Interviewer: The target is D-aminoacyl-tRNA deacylase from Naegleria: MSKARVILQNITSANLLMNNVDEWKSTVNNRGVVLYLSFMKGCTSEDVSKIVKQILQSKSISTGLDSKQAICELDNFDIVIVPQASIAGKLKDKNFQYYQLIDKDTGLQLYEHFVKEVHSMMTGREGNVIISGTYGNRQGLQFSSDGPYCHIFEV

The starting minibinder is: SDERLAAVRRFVERRADRFARFIERQFKQQTGIDDVTITIEATVSPDSSGRYKINRSLTIKGNGDGQKVTEEHFAILRRLARRYFRQLFADANS

This is the structural model for those sequences.
Amino acid sequence: MSKARVILQNITSANLLMNNVDEWKSTVNNRGVVLYLSFMKGCTSEDVSKIVKQILQSKSISTGLDSKQAICELDNFDIVIVPQASIAGKLKDKNFQYYQLIDKDTGLQLYEHFVKEVHSMMTGREGNVIISGTYGNRQGLQFSSDGPYCHIFEV
Amino acid sequence: SDERLAAVRRFVERRADRFARFIERQFKQQTGIDDVTITIEATVSPDSSGRYKINRSLTIKGNGDGQKVTEEHFAILRRLARRYFRQLFADANS
């Protein structure tokens, strides 16, 4: 049973609505990722650290002919972190069920840890914009991509 | 030193605010939209080489009263911001 799930979507640009009304944070570079994430029951801080390392160290970003690099190796590369409970949903009959979701207070602490770990691993890079959505709020998201490159990470 | 870092932070904050105002003016000139507020947030930290790392974010408040800010408009704002973000880094490390 997965304790954390992250979907990585390669993007060229993104805008994240921060306050459900009129305040947007935007990526600045022409390349980046959106990370949709959810935490399930039993997830620990150690699990969060593990999945952040997997995401940022995997060779998932194309940088030229047959060349792939890890996010943590890239300058001028943007990261949008979106807490998204829906990816933990399981379809039973015609309705999604969310029994596996971690409680809100623990999930917030794990989310803050996730965000801190991303910042920490990117500290040696320059020109990166890191945007993190507000846990527990509805999120508006607009993005563009030049390919349907997605990856799923689970721990 | 702590005093030098504080001085660089003040310099960067002032320059980021000035750049945000330039972006607002240039955006109005290109689009006619004048009810969008731009904020550039910049976090300064020293690195081991004696330079300063600048983490930057672009915040856009408002949606062009009566007119929705489109992806083409966001593309204009990102292009303007990239220019000033590069200058901000260079100025802080000059």

Designer: Every structure and binding outcome here is computed rather than measured.

Interviewer: If the starting binder acquires I60W and R82Q, which way does binding move?

Designer: Sharply downward, by prediction. W60 keeps the backbone hydrogen bond to target W24 and now leans against that residue, while Q82 retains target V28 and adds a bond to N30. Binder E41 loses its salt bridge to target K25. The bulky tryptophan may disturb the fit, though either mutation could be responsible.

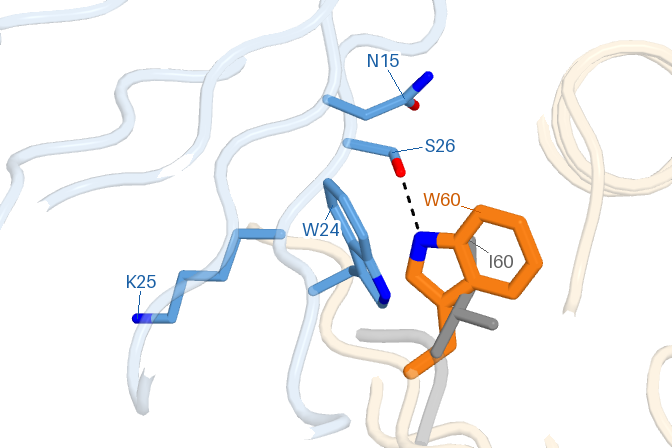
I60W beside target N15, W24, K25 and S26, with the old side chain gray, the new one orange and target residues blue. The close-ups each come from a single predicted structure, whose polar contacts are dashed; a bond that most other predictions lack is treated as absent in the text.

Interviewer: Is complex formation favoured or disfavoured by K61R with E71Y?

Designer: Strongly disfavoured in the model. R61 still touches target D22, but on the binder's second helix, Y71 trades glutamate's hydrogen bond to target N15 for bonds to S13 and S144. These may be poor substitutes.

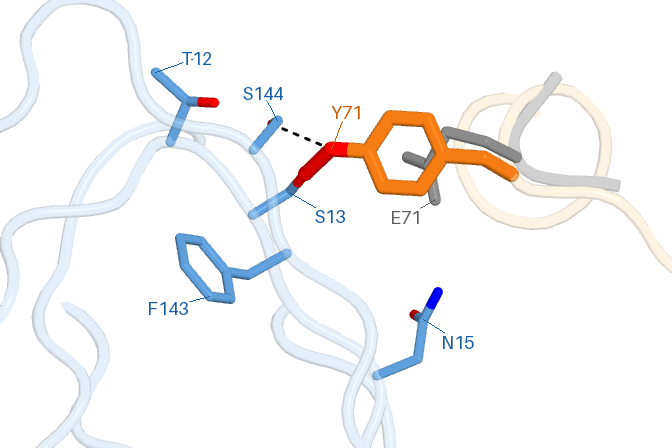
E71Y near target T12, S13, N15, F143 and S144.

Interviewer: Give me a call on L58A with A81T: keep, cut or indifferent?

Designer: Cut; predicted binding is far worse. Binder L58 pairs with target S26 and rests against V28, which binder A81 grazes. The mutant cannot be placed reliably on the target, so its contacts are unknown.

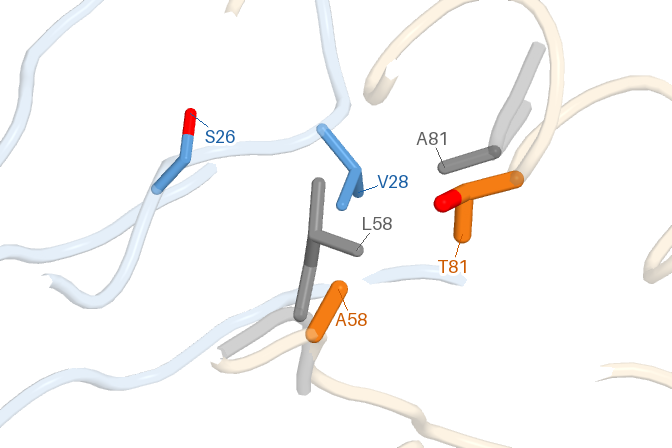
L58A and A81T with target S26 and V28.

Interviewer: Up, down or flat after K61Y and E71R?

Designer: Far down, as computed. Y61 shifts from target D22 to E23, and R71 gives up target N15, only brushing S144. Both replacements of E71 lose that hydrogen bond, suggesting it matters, although position 61 changes each time too.

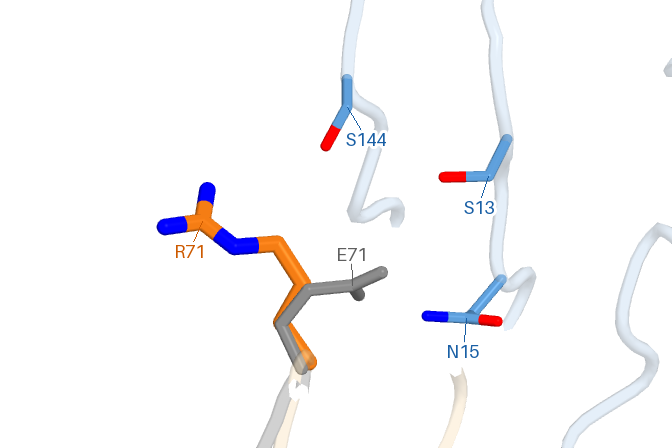
E71R near target S13, N15 and S144.

Interviewer: Does S57V with L58V improve, impair or maintain binding?

Designer: It improves predicted binding, making this mutant the current lead. On the binder's second strand, S57 hardly reaches target K25, whereas V57 sits against K25 and I131. V58 lets go of target V28 but keeps its backbone bond to S26, and binder K61 gains a salt bridge to target D22. Valine favours strands, so it may steady the pairing.

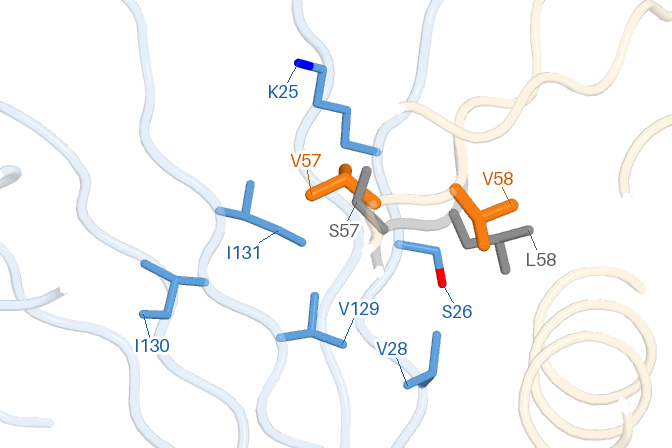
S57V and L58V with target K25, S26, V28 and I131.

Interviewer: Suppose the current lead acquires V58L and R78Q. Where does binding go?

Designer: Steeply downward, the model says. L58 recovers target V28. Q78 still hydrogen-bonds to target N15 and S26 and adds the T27 backbone, but loses arginine's packing against S13, T27 and V28. Arginine's length may be useful for covering this surface.

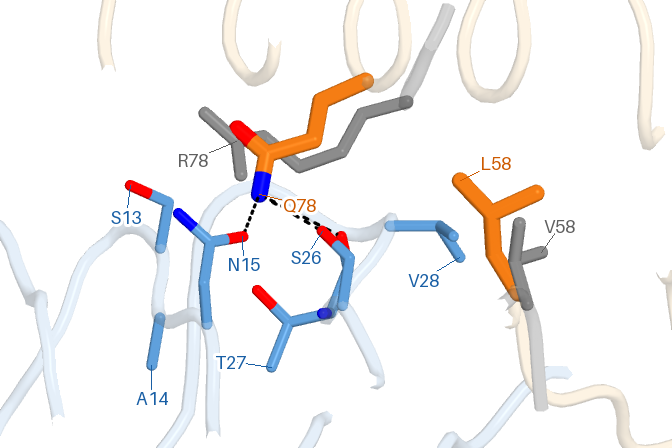
R78Q and V58L with target S13, N15, S26, T27 and V28.

Interviewer: Do T59S and G62R favour or disfavour the complex?

Designer: They are predicted to favour it, and both join the current lead. T59's contact with target E23 fades to a light touch, while R62 preserves the backbone bond to target D22. Elsewhere, binder R56 gains a salt bridge to target E126. Replacing flexible glycine may firm up the strand, but neither mutation is tested alone.

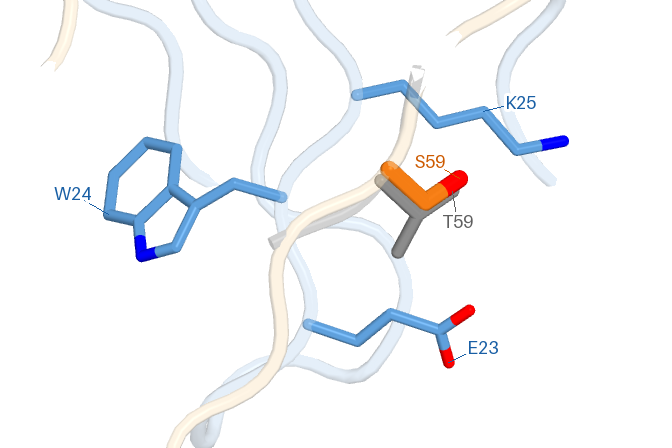
T59S beside target E23, W24 and K25.

Interviewer: Keep, cut or indifferent on I60L with R82K?

Designer: Keep; modelled binding improves, and this becomes the current lead. L60 holds the same backbone bond to target W24. K82 exchanges arginine's contacts with target V28 for a hydrogen bond to N29, and binder K61 regains the salt bridge to target D22 that the previous step removes. Leucine's shape or lysine's shorter reach may fit better.

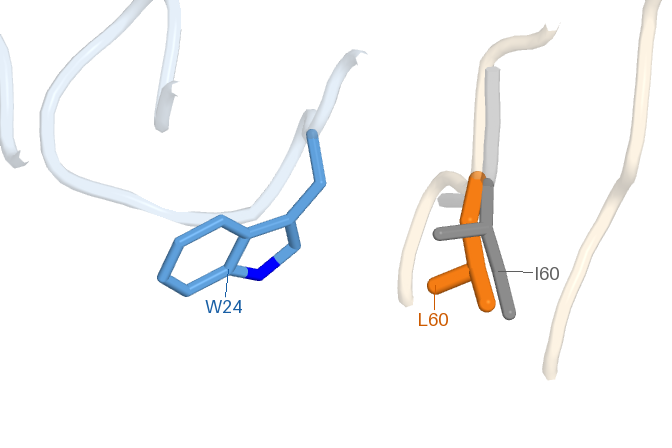
I60L beside target W24.

Interviewer: Is binding up, down or flat after P46L and L60I?

Designer: Down heavily, by prediction. Binder position 46 has no stable target contact before or after, and I60 keeps the backbone bond to target W24. The contacts don't explain this drop.

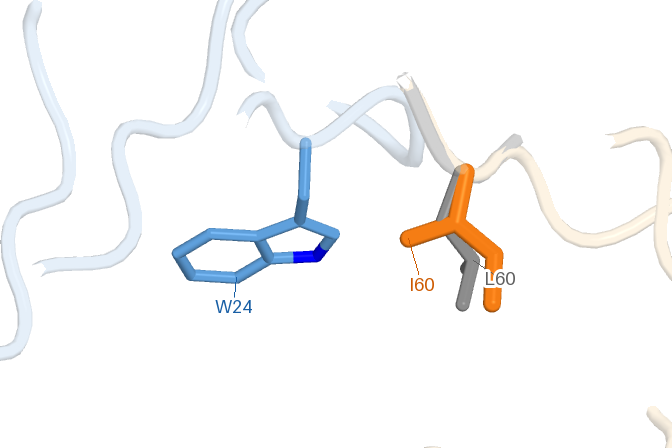
L60I beside target W24.

Interviewer: What is your estimate for S45T with N93L?

Designer: They are expected to impair binding. T45 gains contact with target T123, while binder position 93 stays unengaged. Binder R56 loses its salt bridge to target E126, which may outweigh the gain.

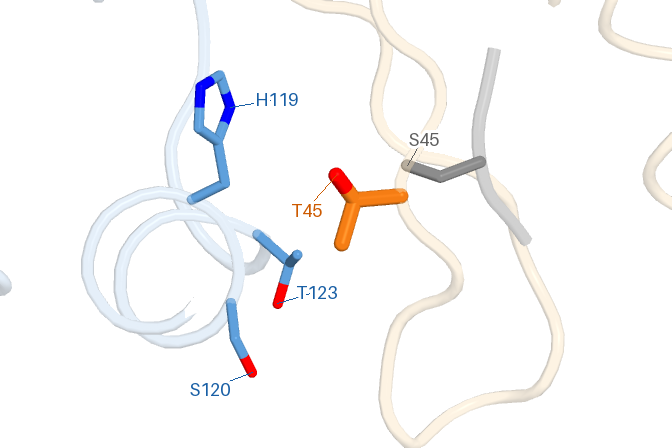
S45T near target H119, S120 and T123.

Interviewer: And if the current lead acquires S45T with Y52P?

Designer: Predicted binding moves downward. Neither position holds the target steadily before or after, yet binder R56 again loses its bridge to target E126. Proline may distort the second strand, though S45T is common to both mutants.

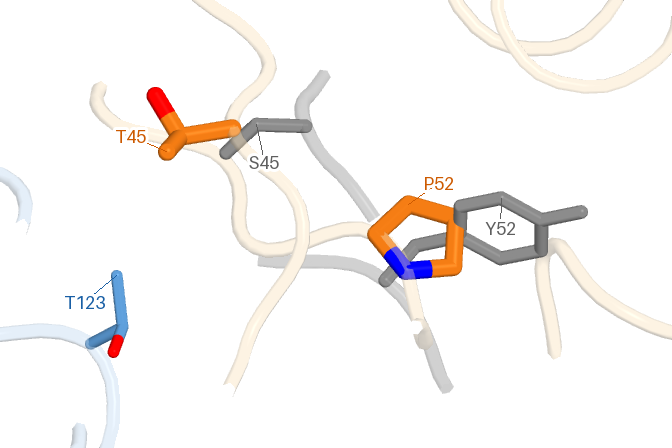
S45T and Y52P with target T123.

Interviewer: Is the complex favoured or disfavoured by F74L with K82M?

Designer: Greatly disfavoured, as modelled. L74 still meets target N15 and W24, with a smaller surface than phenylalanine's. M82 lies against target V28 and N29 without lysine's hydrogen bond, and binder E71 loses its bond to target N15. Either the ring or those polar links could be missed.

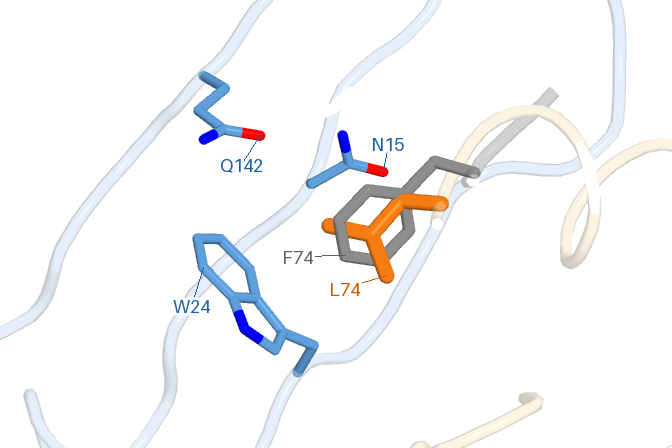
F74L near target N15, W24 and Q142.

Interviewer: Your call on R56H with R62E?

Designer: Cut; computed binding worsens. H56 forfeits the salt bridge to target E126 and only skims V129. E62 keeps the backbone bond to target D22 and adds a hydrogen bond to W24, perhaps too little to replace the charge pair.

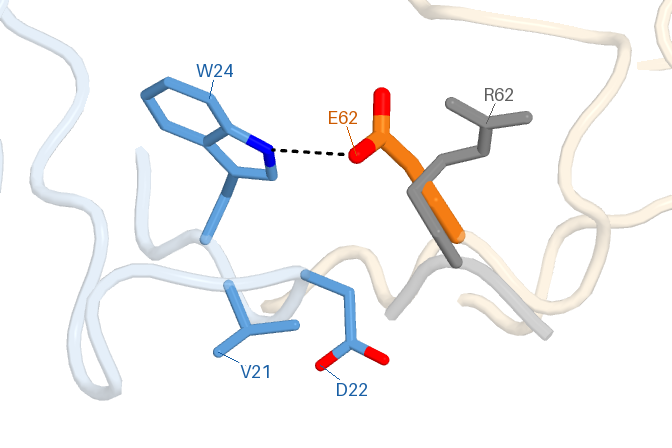
R62E near target V21, D22 and W24.

Interviewer: Up, down or flat with F85M and F89L?

Designer: A long way down in the prediction. F85 covers target V28 and V129, but M85 reaches only V28. F89 rests on target E126, whereas L89 finds no lasting contact. The rings probably help the helix reach this surface.

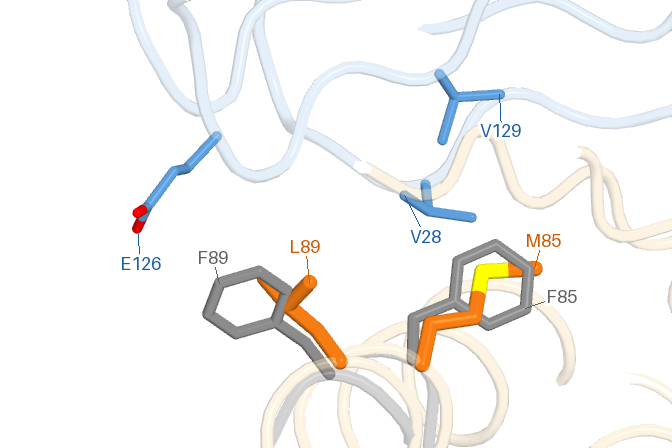
F85M and F89L with target V28, E126 and V129.

Interviewer: Would K61I with L77E improve, impair or maintain binding?

Designer: It is predicted to impair binding severely. I61 touches target E23 but cannot form lysine's salt bridge to D22. E77 hydrogen-bonds to target S26, which leucine only grazes. Removing a positive charge beside two acidic residues plausibly hurts, although the new glutamate may too.

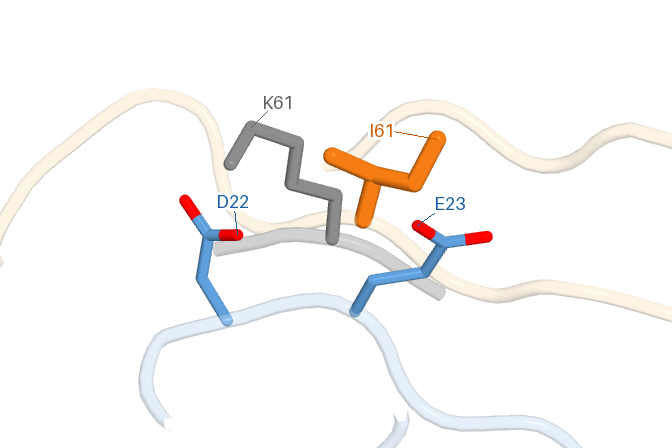
K61I beside target D22 and E23.

Interviewer: Which way would binding move with E41D and F85I?

Designer: Far downward, the model suggests. D41 keeps the salt bridge to target K25 and escapes the like charge of E23, but I85 loses hold of target V28 and V129. As with methionine, lost hydrophobic coverage is a likely cost.

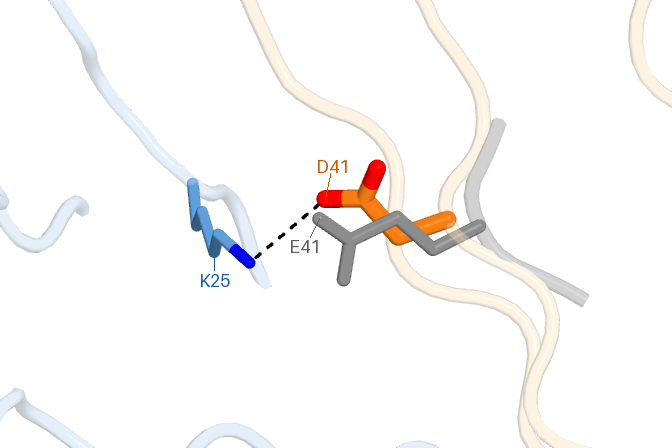
E41D beside target K25.

Interviewer: Which design is best overall?

Designer: The current lead, carrying S57V, L58V, T59S, I60L, G62R and R82K, is predicted to bind far better than the start: SDERLAAVRRFVERRADRFARFIERQFKQQTGIDDVTITIEATVSPDSSGRYKINRVVSLKRNGDGQKVTEEHFAILRRLAKRYFRQLFADANS

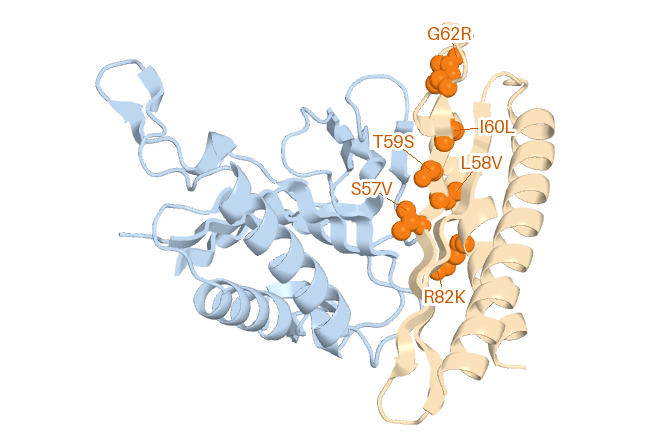
The final complex, with the target pale blue, the binder pale orange and side chains that differ from the start as orange spheres.

Interviewer: What does this target want from a binder?

Designer: The predictions favour a strand whose positions 58, 60 and 62 pair through the backbone with target S26, W24 and D22. The best combination has valines at 57 and 58, leucine at 60 and arginine at 62. Complementary charges surround it: binder R56 meets target E126, binder K61 meets target D22, and binder E41 meets target K25.

On the helix, they favour aromatic rings, with binder F74 against target W24, F85 against target V28 and V129, and F89 against target E126. Long polar side chains complete the interface, as binder E71 and R78 bond to target N15, and binder K82 to target N29.

They argue against shrinking those rings or R78, replacing R56, K61 or E71, and putting tryptophan at 60 or proline in the pairing strand. Because the mutations come in pairs, each single-position preference remains an inference.